Editing an antibody Fv against a Raoultibacter RelE/ParE family toxin

The target was a type II toxin-antitoxin system RelE/ParE family toxin from Raoultibacter, or possibly one domain of it: MIFLAVRLTMLDYVIGPAMRKDLKKIKSKDLAQIISAAIDSIREDPSCGTAKVGDLAGLVVYRFSHKGVSYRLGYYYSSERSAIVFSLFDTREDFYSRAKRVYDPKTLDASGSSVS

The starting binder was this antibody Fv: VH: EVQLVESGGGLVQPGGSLRLSCAASGFTFRTQFMTWVRQAPGKGLEWVSYISPGGSSTYYADSVKGRFTISRDNSKNTLYLQMNSLRAEDTAVYYCARPKRFWSPGDFDVWGQGTLVTVSS VL: DIQMTQSPSSLSASVGDRVTITCQASQDIDDFLNWYQQKPGKAPKLLIYDATNLQTGVPSRFSGSGSGTDFTFTISSLQPEDIATYYCQQSYGYPATFGQGTKVEIK

Predicted complex (target, then binder):
């Protein structure tokens, strides 16, 4: 059982409200599969993203490219939920401006999306 | 074939307890958010409870909070609902359901057949 | 919680008639709105997701429209097998609440 727990190492997760809206817009099956794989990678090793500082402190950002487009996937760990909260997904061009409007490290709670 | 099968319903007195099971097959259960939905006889659908894929994050309707516990055993592909302190208003058919998209709290495209819980003196 | 209000609560129509059911959300839910059909003694069946998208295997006489707070479900030509109760559901947030249902009968 300990062996199995170490094997699975994958953290539990939830999808925040902004992230649900972002994922709903994805119509490409290929892109959806890549996003699912990124979620699994982050759950196996949350340090694979880049921890942000300053006004985005507490947010971690995972980067990837698909068909010439650069994407960003934002997440953080919620101790209240014992889970990673996936909070935002967008292209590089739009991600950080959206994150600064939506994400407030002072109000970040277990839900990670007290505002959407 | 994707399938959900509920069991464990029955007749119970007020204040009693009952545990429902939902056996899943034909899909990767451990990656899915899972939901219980109930329907009182002759009434509409009511969302009851939601559980994250790893089981650590749960949500309950106010009407059942503190009395019901949702859980899962991913090694057995089984979802559970522990119902304690049962009341007459908990009488319903209980369905387990799976969202069409893994990230959605709704849009349930797979439902079990339901299991009837009757709470009666 | 987001309240979903359906109208009418019941209706009777003739075979071949156009049937319209409305659903109103207590707040803006974008297009996160689903429609289900439920026949007596059966589990609900998803017909439409994201307000307008027809689920695979669902006949084209079923359609949905709307966004924001006001949504419409239409059966373009009612068939005998469409006798059922229809529910809307928001999937914008937790809990993913349902409307009260609309019972559709043949007169």
């Amino acid at each position: 059982m300990i062996f199995l727990a170490v094997r699975l190492t994958m953290l539990d997760y939830v999808i925040g409200p902004a992230m649900r809206k972002d994922l709903k817009k994805i119509k490409s099956k290929d892109l959806a599969q890549i996003i699912s794989a990124a979620i699994d990678s982050i759950r196996e090793d949350p340090s694979c993203g880049t921890a942000k500082v300053g006004d985005l402190a507490g947010l971690v950002v995972y980067r990837f490219s698909h068909k010439g487009v650069s994407y960003r996937l934002g997440y953080y760990y919620s101790s209240e939920r014992s889970a990673i909260v996936f909070s935002l997904f967008d292209t590089r061009e739009d991600f950080y401006s959206r994150a600064k409007r939506v994400y407030d490290p002072k109000t970040l709670d277990a839900s990670g999306s007290s505002v959407s | 074939e994707v399938q959900l099968v509920e069991s464990g319903g029955g007749l119970v007195q007020p204040g009693g307890s009952l545990r429902l099971s939902c056996a899943a097959s034909g899909f990767t259960f451990r990656t899915q958010f899972m939901t219980w939905v109930r329907q009182a006889p002759g009434k509409g659908l009511e969302w009851v409870s939601y559980i994250s894929p790893g089981g650590s994050s749960t949500y309950y309707a106010d009407s059942v909070k503190g009395r019901f516990t949702i859980s899962r055993d991913n090694s057995k592909n089984t979802l559970y609902l522990q119902m304690n302190s049962l009341r007459a208003e908990d009488t319903a058919v209980y369905y387990c359901a799976r969202p069409k998209r893994f990230w959605s709290p709704g849009d349930f495209d797979v439902w079990g057949q339901g299991t009837l819980v009757t709470v009666s003196s | 919680d987001i309240q979903m209000t359906q109208s009418p609560s019941s209706l009777s129509a003739s075979v071949g008639d156009r049937v319209t059911i409305t659903c109103q959300a207590s707040q803006d839910i974008d297009d996160f709105l689903n429609w289900y059909q439920q026949k007596p003694g059966k589990a609900p069946k998803l017909l439409i997701y994201d307000a307008t998208n027809l689920q695979t295997g669902v006949p084209s006489r079923f359609s949905g429209s709307g966004s924001g707070t006001d949504f419409t479900f239409t059966i373009s030509s009612l068939q005998p097998e469409d006798i059922a109760t229809y529910y809307c559901q928001q999937s914008y947030g937790y809990p993913a609440t349902f409307g009260q249902g609309t019972k559709v009968e043949i007169k």

The site had two main parts. Heavy CDR-H1 and CDR-H2 met target Asp12, Tyr13 and Val14, plus the nearby Arg81 and Ser82. Heavy CDR-H3 and the light chain gathered around a basic target helix bearing Arg20, Lys21, Leu23 and Lys24. Every structure and outcome here came from computation, and nothing was measured. Numbering runs sequentially along each chain rather than following an antibody scheme.

The first mutant had alanine in place of heavy Gly54, whose backbone hydrogen-bonded to target Asp12. It ranked lower than the start. Alanine kept the bond and rested against Asp12, while heavy Ser57 lost its hydrogen bond to target Arg81. Even a methyl group may have been enough to shift this loop.

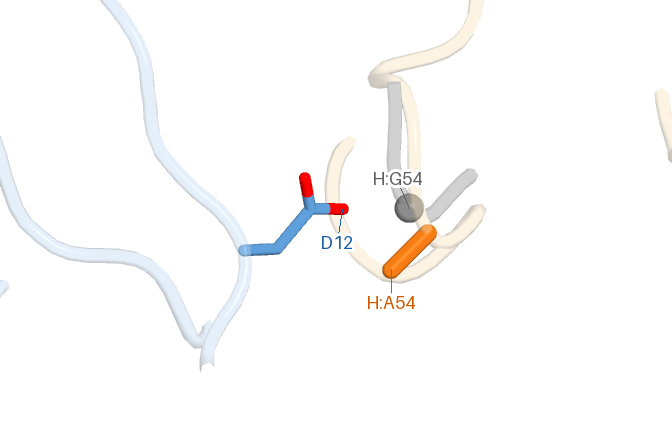
Alanine in place of heavy Gly54 near target Asp12, with old side chains gray, new ones orange and target residues blue. Each close-up shows one of several predicted models, with close polar atoms joined by dashes; the text follows the consensus of the predictions, so the two can differ.

Next came serine in place of heavy Gly54 and threonine in place of heavy Ser56. Ser56 had hydrogen-bonded to target Asp12 through both backbone and side chain, and to the backbones of target Arg81 and Ser82. The pair ranked far lower. No reliable pose emerged, so crowding around Asp12 was only a guess, and neither edit could be singled out.

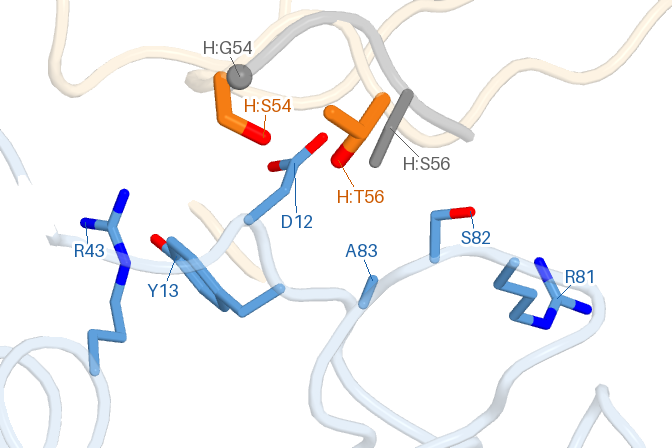
Serine at heavy 54 and threonine at heavy 56, overlaid on the earlier pose beside target Asp12, Arg81 and Ser82.

Another mutant put glutamate in place of heavy Ser56, heavy Trp103 and light Phe32. The serine had bonded to target Asp12, the tryptophan had lain against target Ile15, Arg20, Leu23 and Lys24, and the phenylalanine against target Lys21 and Lys24. This ranked far lower, and its placement was uncertain. Acids might seem suited to a basic helix, but these probably sacrificed aromatic packing while bringing a like charge near Asp12.

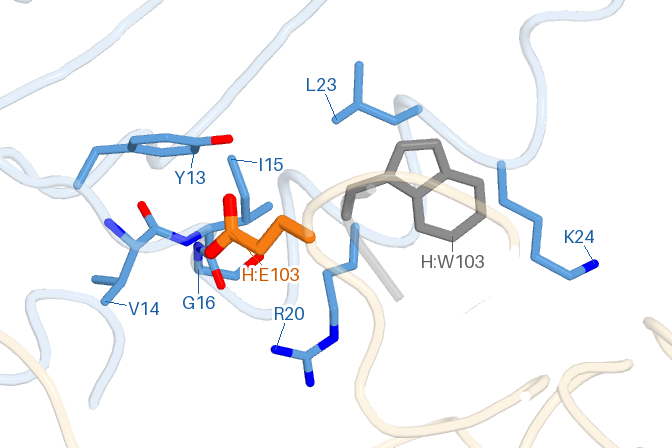
Glutamate in place of heavy Trp103, overlaid on the earlier pose among target Ile15, Arg20, Leu23 and Lys24.

Tyrosine then went in place of heavy Gly55, another backbone partner of target Asp12. The mutant ranked lower. The bond survived, but the ring found no partner and heavy Ser56 stopped packing against Asp12, suggesting that the bulk disturbed the loop for no return.

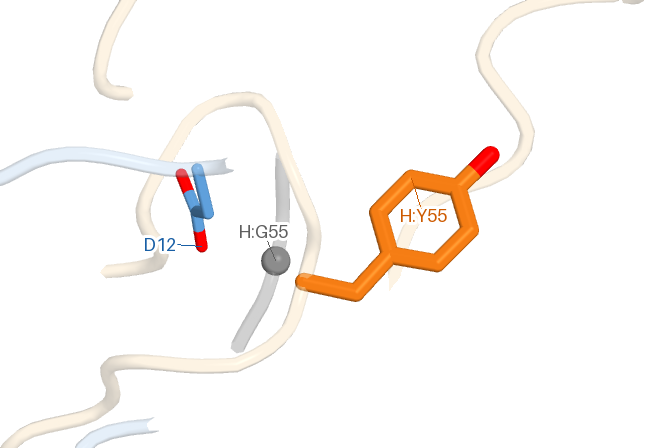
Tyrosine in place of heavy Gly55, with target Asp12.

Histidine in place of heavy Ser52 was paired with glutamate in place of light Asp31. The serine had hydrogen-bonded to target Asp12, and the aspartate had formed a salt bridge with target Lys24. Together they ranked far lower. The complex could not be modelled with confidence. Histidine may have been too large for the space, though the longer acid could also have contributed.

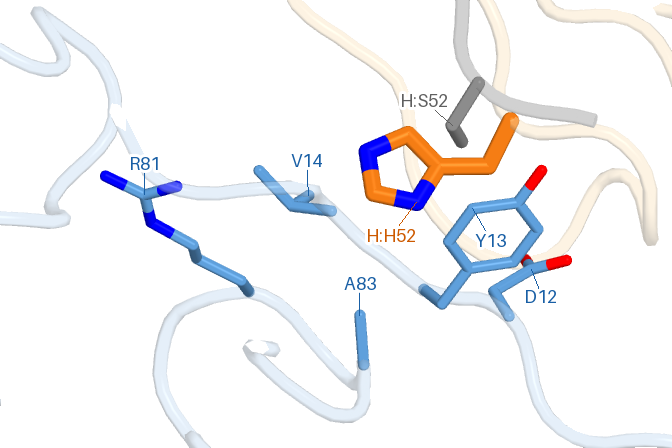
Histidine in place of heavy Ser52, near target Asp12, Tyr13 and Val14.

With arginine in place of both heavy Gly54 and Gly55, two backbone partners of target Asp12, the design ranked far lower. There was no dependable pose to inspect. Any attraction to the aspartate was plausibly outweighed by losing glycines, which allow turns that other residues find strained.

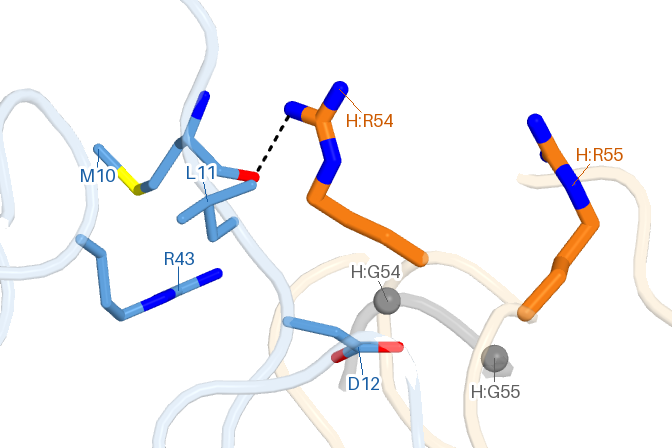
Arginines at heavy 54 and 55, with target Met10, Asp12 and Arg43.

The following mutant had valine in place of light Asp31, the salt-bridge partner of target Lys24, and methionine in place of light Tyr92, which touched and hydrogen-bonded to target Lys21. It ranked lower. Valine made no lasting contact, and methionine kept only the existing backbone bond to target Arg20. Losing polar partners for both lysines was the likely cost.

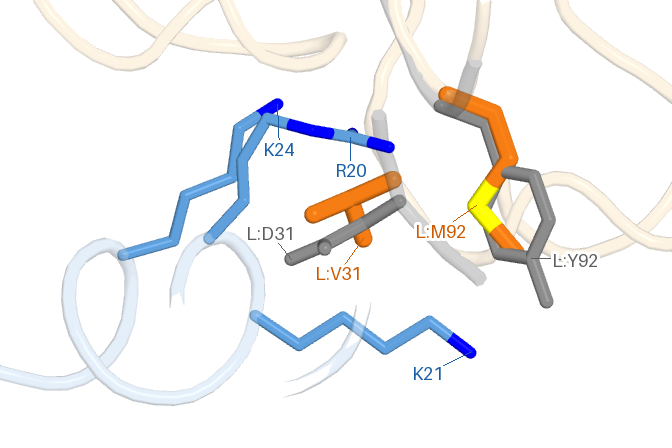
Valine at light 31 and methionine at light 92, with target Arg20, Lys21 and Lys24.

Leucine in place of heavy Ser52, whose hydroxyl bonded to target Asp12, ranked lower. Leucine merely pressed against the aspartate, and heavy Ser56 and Ser57 lost their bonds to target Arg81. New contacts elsewhere, with target Tyr13, Arg20 and Lys21, apparently could not repay setting a hydrocarbon against a carboxylate.

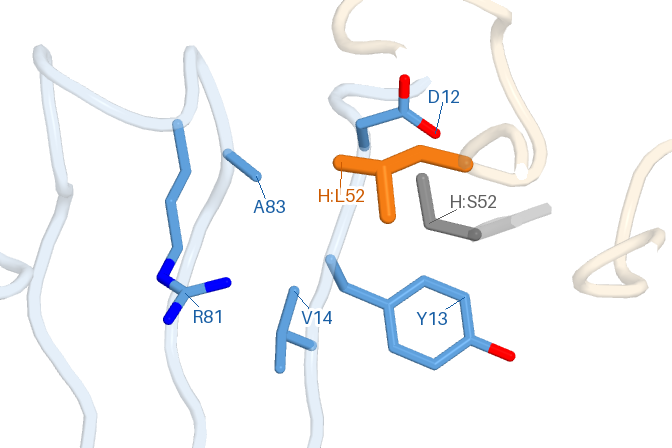
Leucine in place of heavy Ser52, near target Asp12, Val14 and Arg81.

Three edits then came together: isoleucine in place of heavy Phe102, tyrosine in place of heavy Pro105 and tryptophan in place of light Phe32. On the target, Phe102 had touched Leu23 and Ile39, Pro105 had touched Arg20, and Phe32 had touched Lys21 and Lys24. This mutant ranked higher and became the running best, carrying all three forward.

Isoleucine kept only the Leu23 contact, tyrosine lay against Arg20, and tryptophan spanned Arg20 and both lysines. Heavy Trp103 and light Ser91 gained backbone bonds to target Arg20, although Trp103 left target Ile15 and heavy Ser57 lost its bond to target Arg81. Broad aromatic faces suit arginine and lysine, so better enclosure of Arg20 seemed a reasonable explanation, with no single edit isolated.

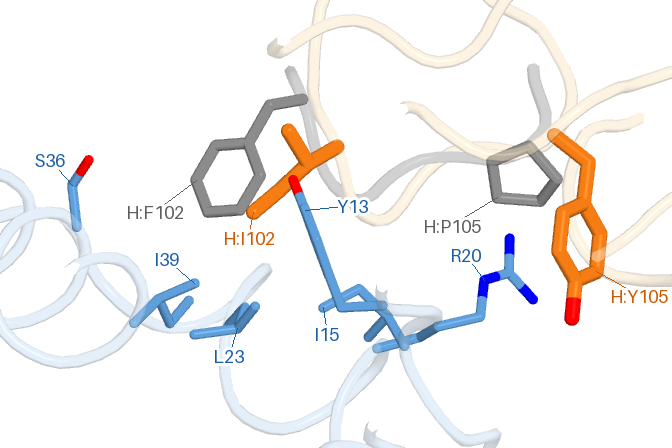
Isoleucine at heavy 102 and tyrosine at heavy 105, with target Arg20, Leu23 and Ile39.

On that background, arginine went in place of heavy Ser56, which linked target Asp12 to the Arg81 and Ser82 backbones. The result ranked lower than the running best. Arginine retained the backbone bond to Asp12 and the packing against Asp12 and Ser82, so the missing hydroxyl bonds probably accounted for the drop.

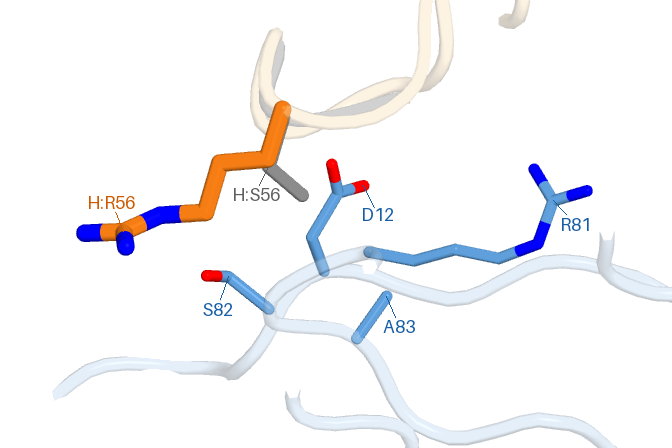
Arginine in place of heavy Ser56, beside target Asp12, Arg81 and Ser82.

Another combination put tryptophan in place of heavy Phe33, serine in place of heavy Gly55 and aspartate in place of light Ser91. Phe33 had rested on target Tyr13 and Val14, while the other two made backbone bonds to target Asp12 and Arg20, respectively. It ranked about level and was not kept. Those contacts all persisted, and the aspartate added a salt bridge to Arg20. The contacts did not explain why that brought no gain.

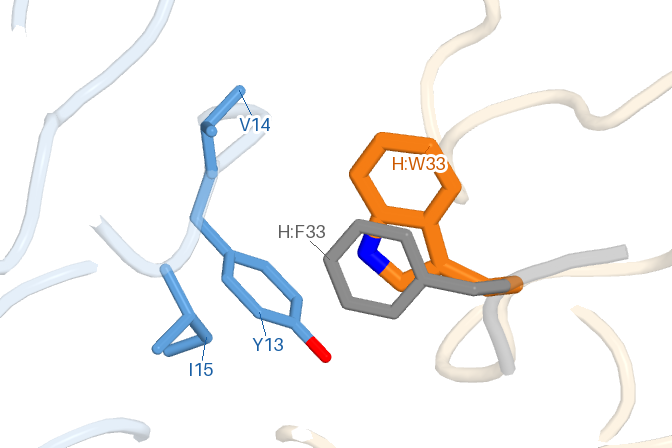
Tryptophan in place of heavy Phe33, with target Tyr13, Val14 and Ile15.

Glycine in place of heavy Ser56, the residue bridging target Asp12, Arg81 and Ser82, ranked far lower. Only the backbone bond to Asp12 remained. Unlike arginine, glycine gave up the packing as well as the hydroxyl, and it may also have loosened the loop.

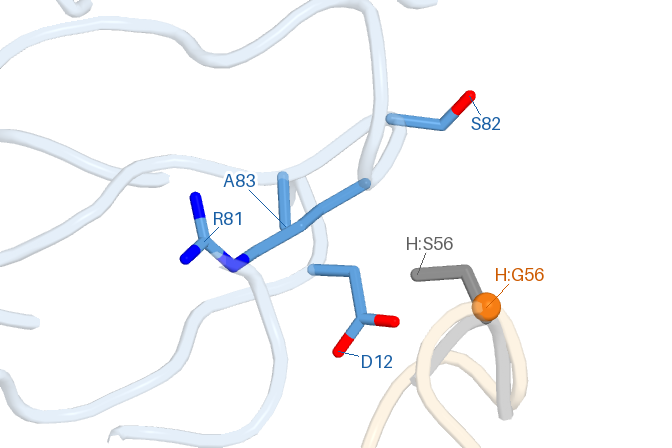
Glycine in place of heavy Ser56, beside target Asp12, Arg81 and Ser82.

Asparagine went in place of heavy Ser57, which by then only grazed target Asp12, Val14, Arg81 and Ala83. Ranking higher, this edit joined the running best. The amide hydrogen-bonded to Asp12 and the Arg81 backbone, and the side chain settled against Val14 and Arg81. Heavy Arg30 and Thr31 gained backbone bonds to target Arg43 and Tyr13, respectively, while heavy Ser56 released the target Arg81 and Ser82 backbones. Asparagine's longer reach seemingly let it take over the bridging role.

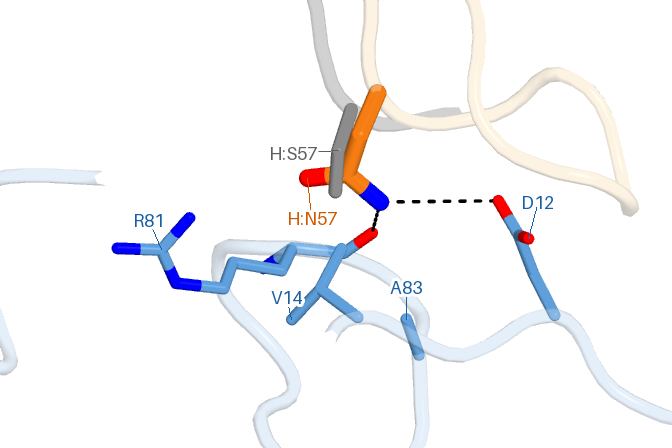
Asparagine in place of heavy Ser57, with target Asp12, Val14, Arg81 and Ala83.

Serine in place of heavy Thr31 came with tyrosine in place of heavy Gln32. The threonine had its backbone bond to target Tyr13, and the glutamine had no consistent target contact. The mutant ranked higher, and both edits were kept. Serine preserved that bond and added one to target Asp40, while tyrosine made no stable contact. Heavy Arg30 reached target Met10, and heavy Ile102 gained a backbone bond to target Tyr13 and contact with Ile39, though heavy Asn57 stopped packing against target Arg81. The Asp40 bond may have helped, but so may an indirect effect of tyrosine on loop shape.

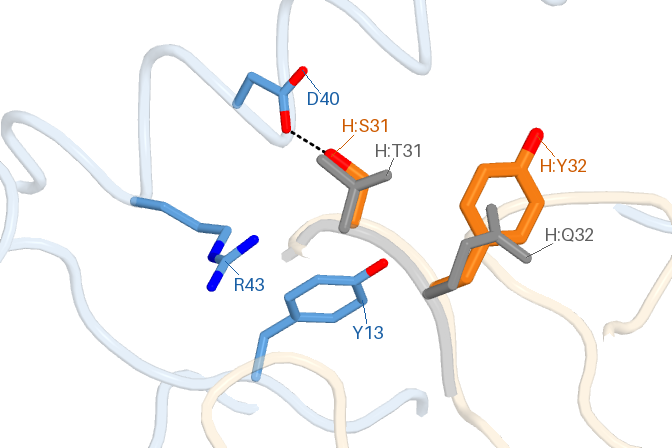
Serine at heavy 31 and tyrosine at heavy 32, with target Tyr13, Asp40 and Arg43.

That mutant was the overall best, ranking far higher than the start with a confidently predicted interface. It carried heavy Ser31, Tyr32, Asn57, Ile102 and Tyr105, plus light Trp32: VH: EVQLVESGGGLVQPGGSLRLSCAASGFTFRSYFMTWVRQAPGKGLEWVSYISPGGSNTYYADSVKGRFTISRDNSKNTLYLQMNSLRAEDTAVYYCARPKRIWSYGDFDVWGQGTLVTVSS VL: DIQMTQSPSSLSASVGDRVTITCQASQDIDDWLNWYQQKPGKAPKLLIYDATNLQTGVPSRFSGSGSGTDFTFTISSLQPEDIATYYCQQSYGYPATFGQGTKVEIK

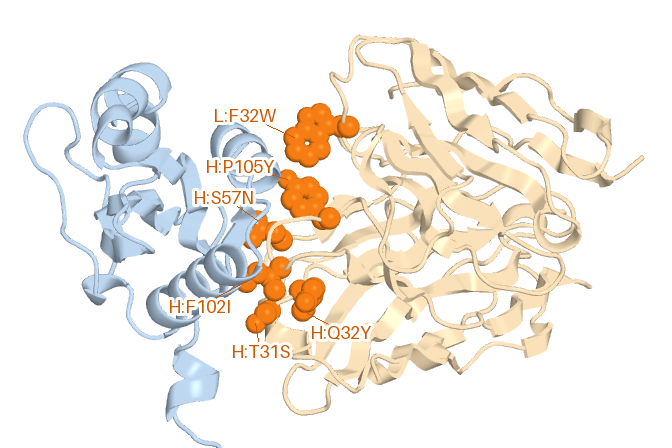
The final complex, with the target pale blue, the binder pale orange and side chains changed from the start as orange spheres.

Around target Asp12, the predictions favored a compact, polar heavy loop: serine at 52 and 56, glycine at 54, a small residue at 55, and asparagine at 57 reaching toward target Arg81. Beside it, they favored an aromatic at heavy 33 on target Tyr13 and, as a pair with heavy Tyr32, a serine at heavy 31 facing target Asp40.

Heavy Ile102 and Trp103 ended up covering the target's hydrophobic patch of Ile15, Leu23, Ala32, Ile35 and Ile39. Along the basic helix, the favored design set aromatics at heavy 105 and light 32 against target Arg20, held it with backbone bonds from light 91 and 92, and offered target Lys24 aspartates at light 31 and 50. The predictions argued against bulky residues at heavy 52 and 54 to 56, removing the heavy 56 side chain, and combinations that traded aromatic packing for charge or took away the lysines' polar partners.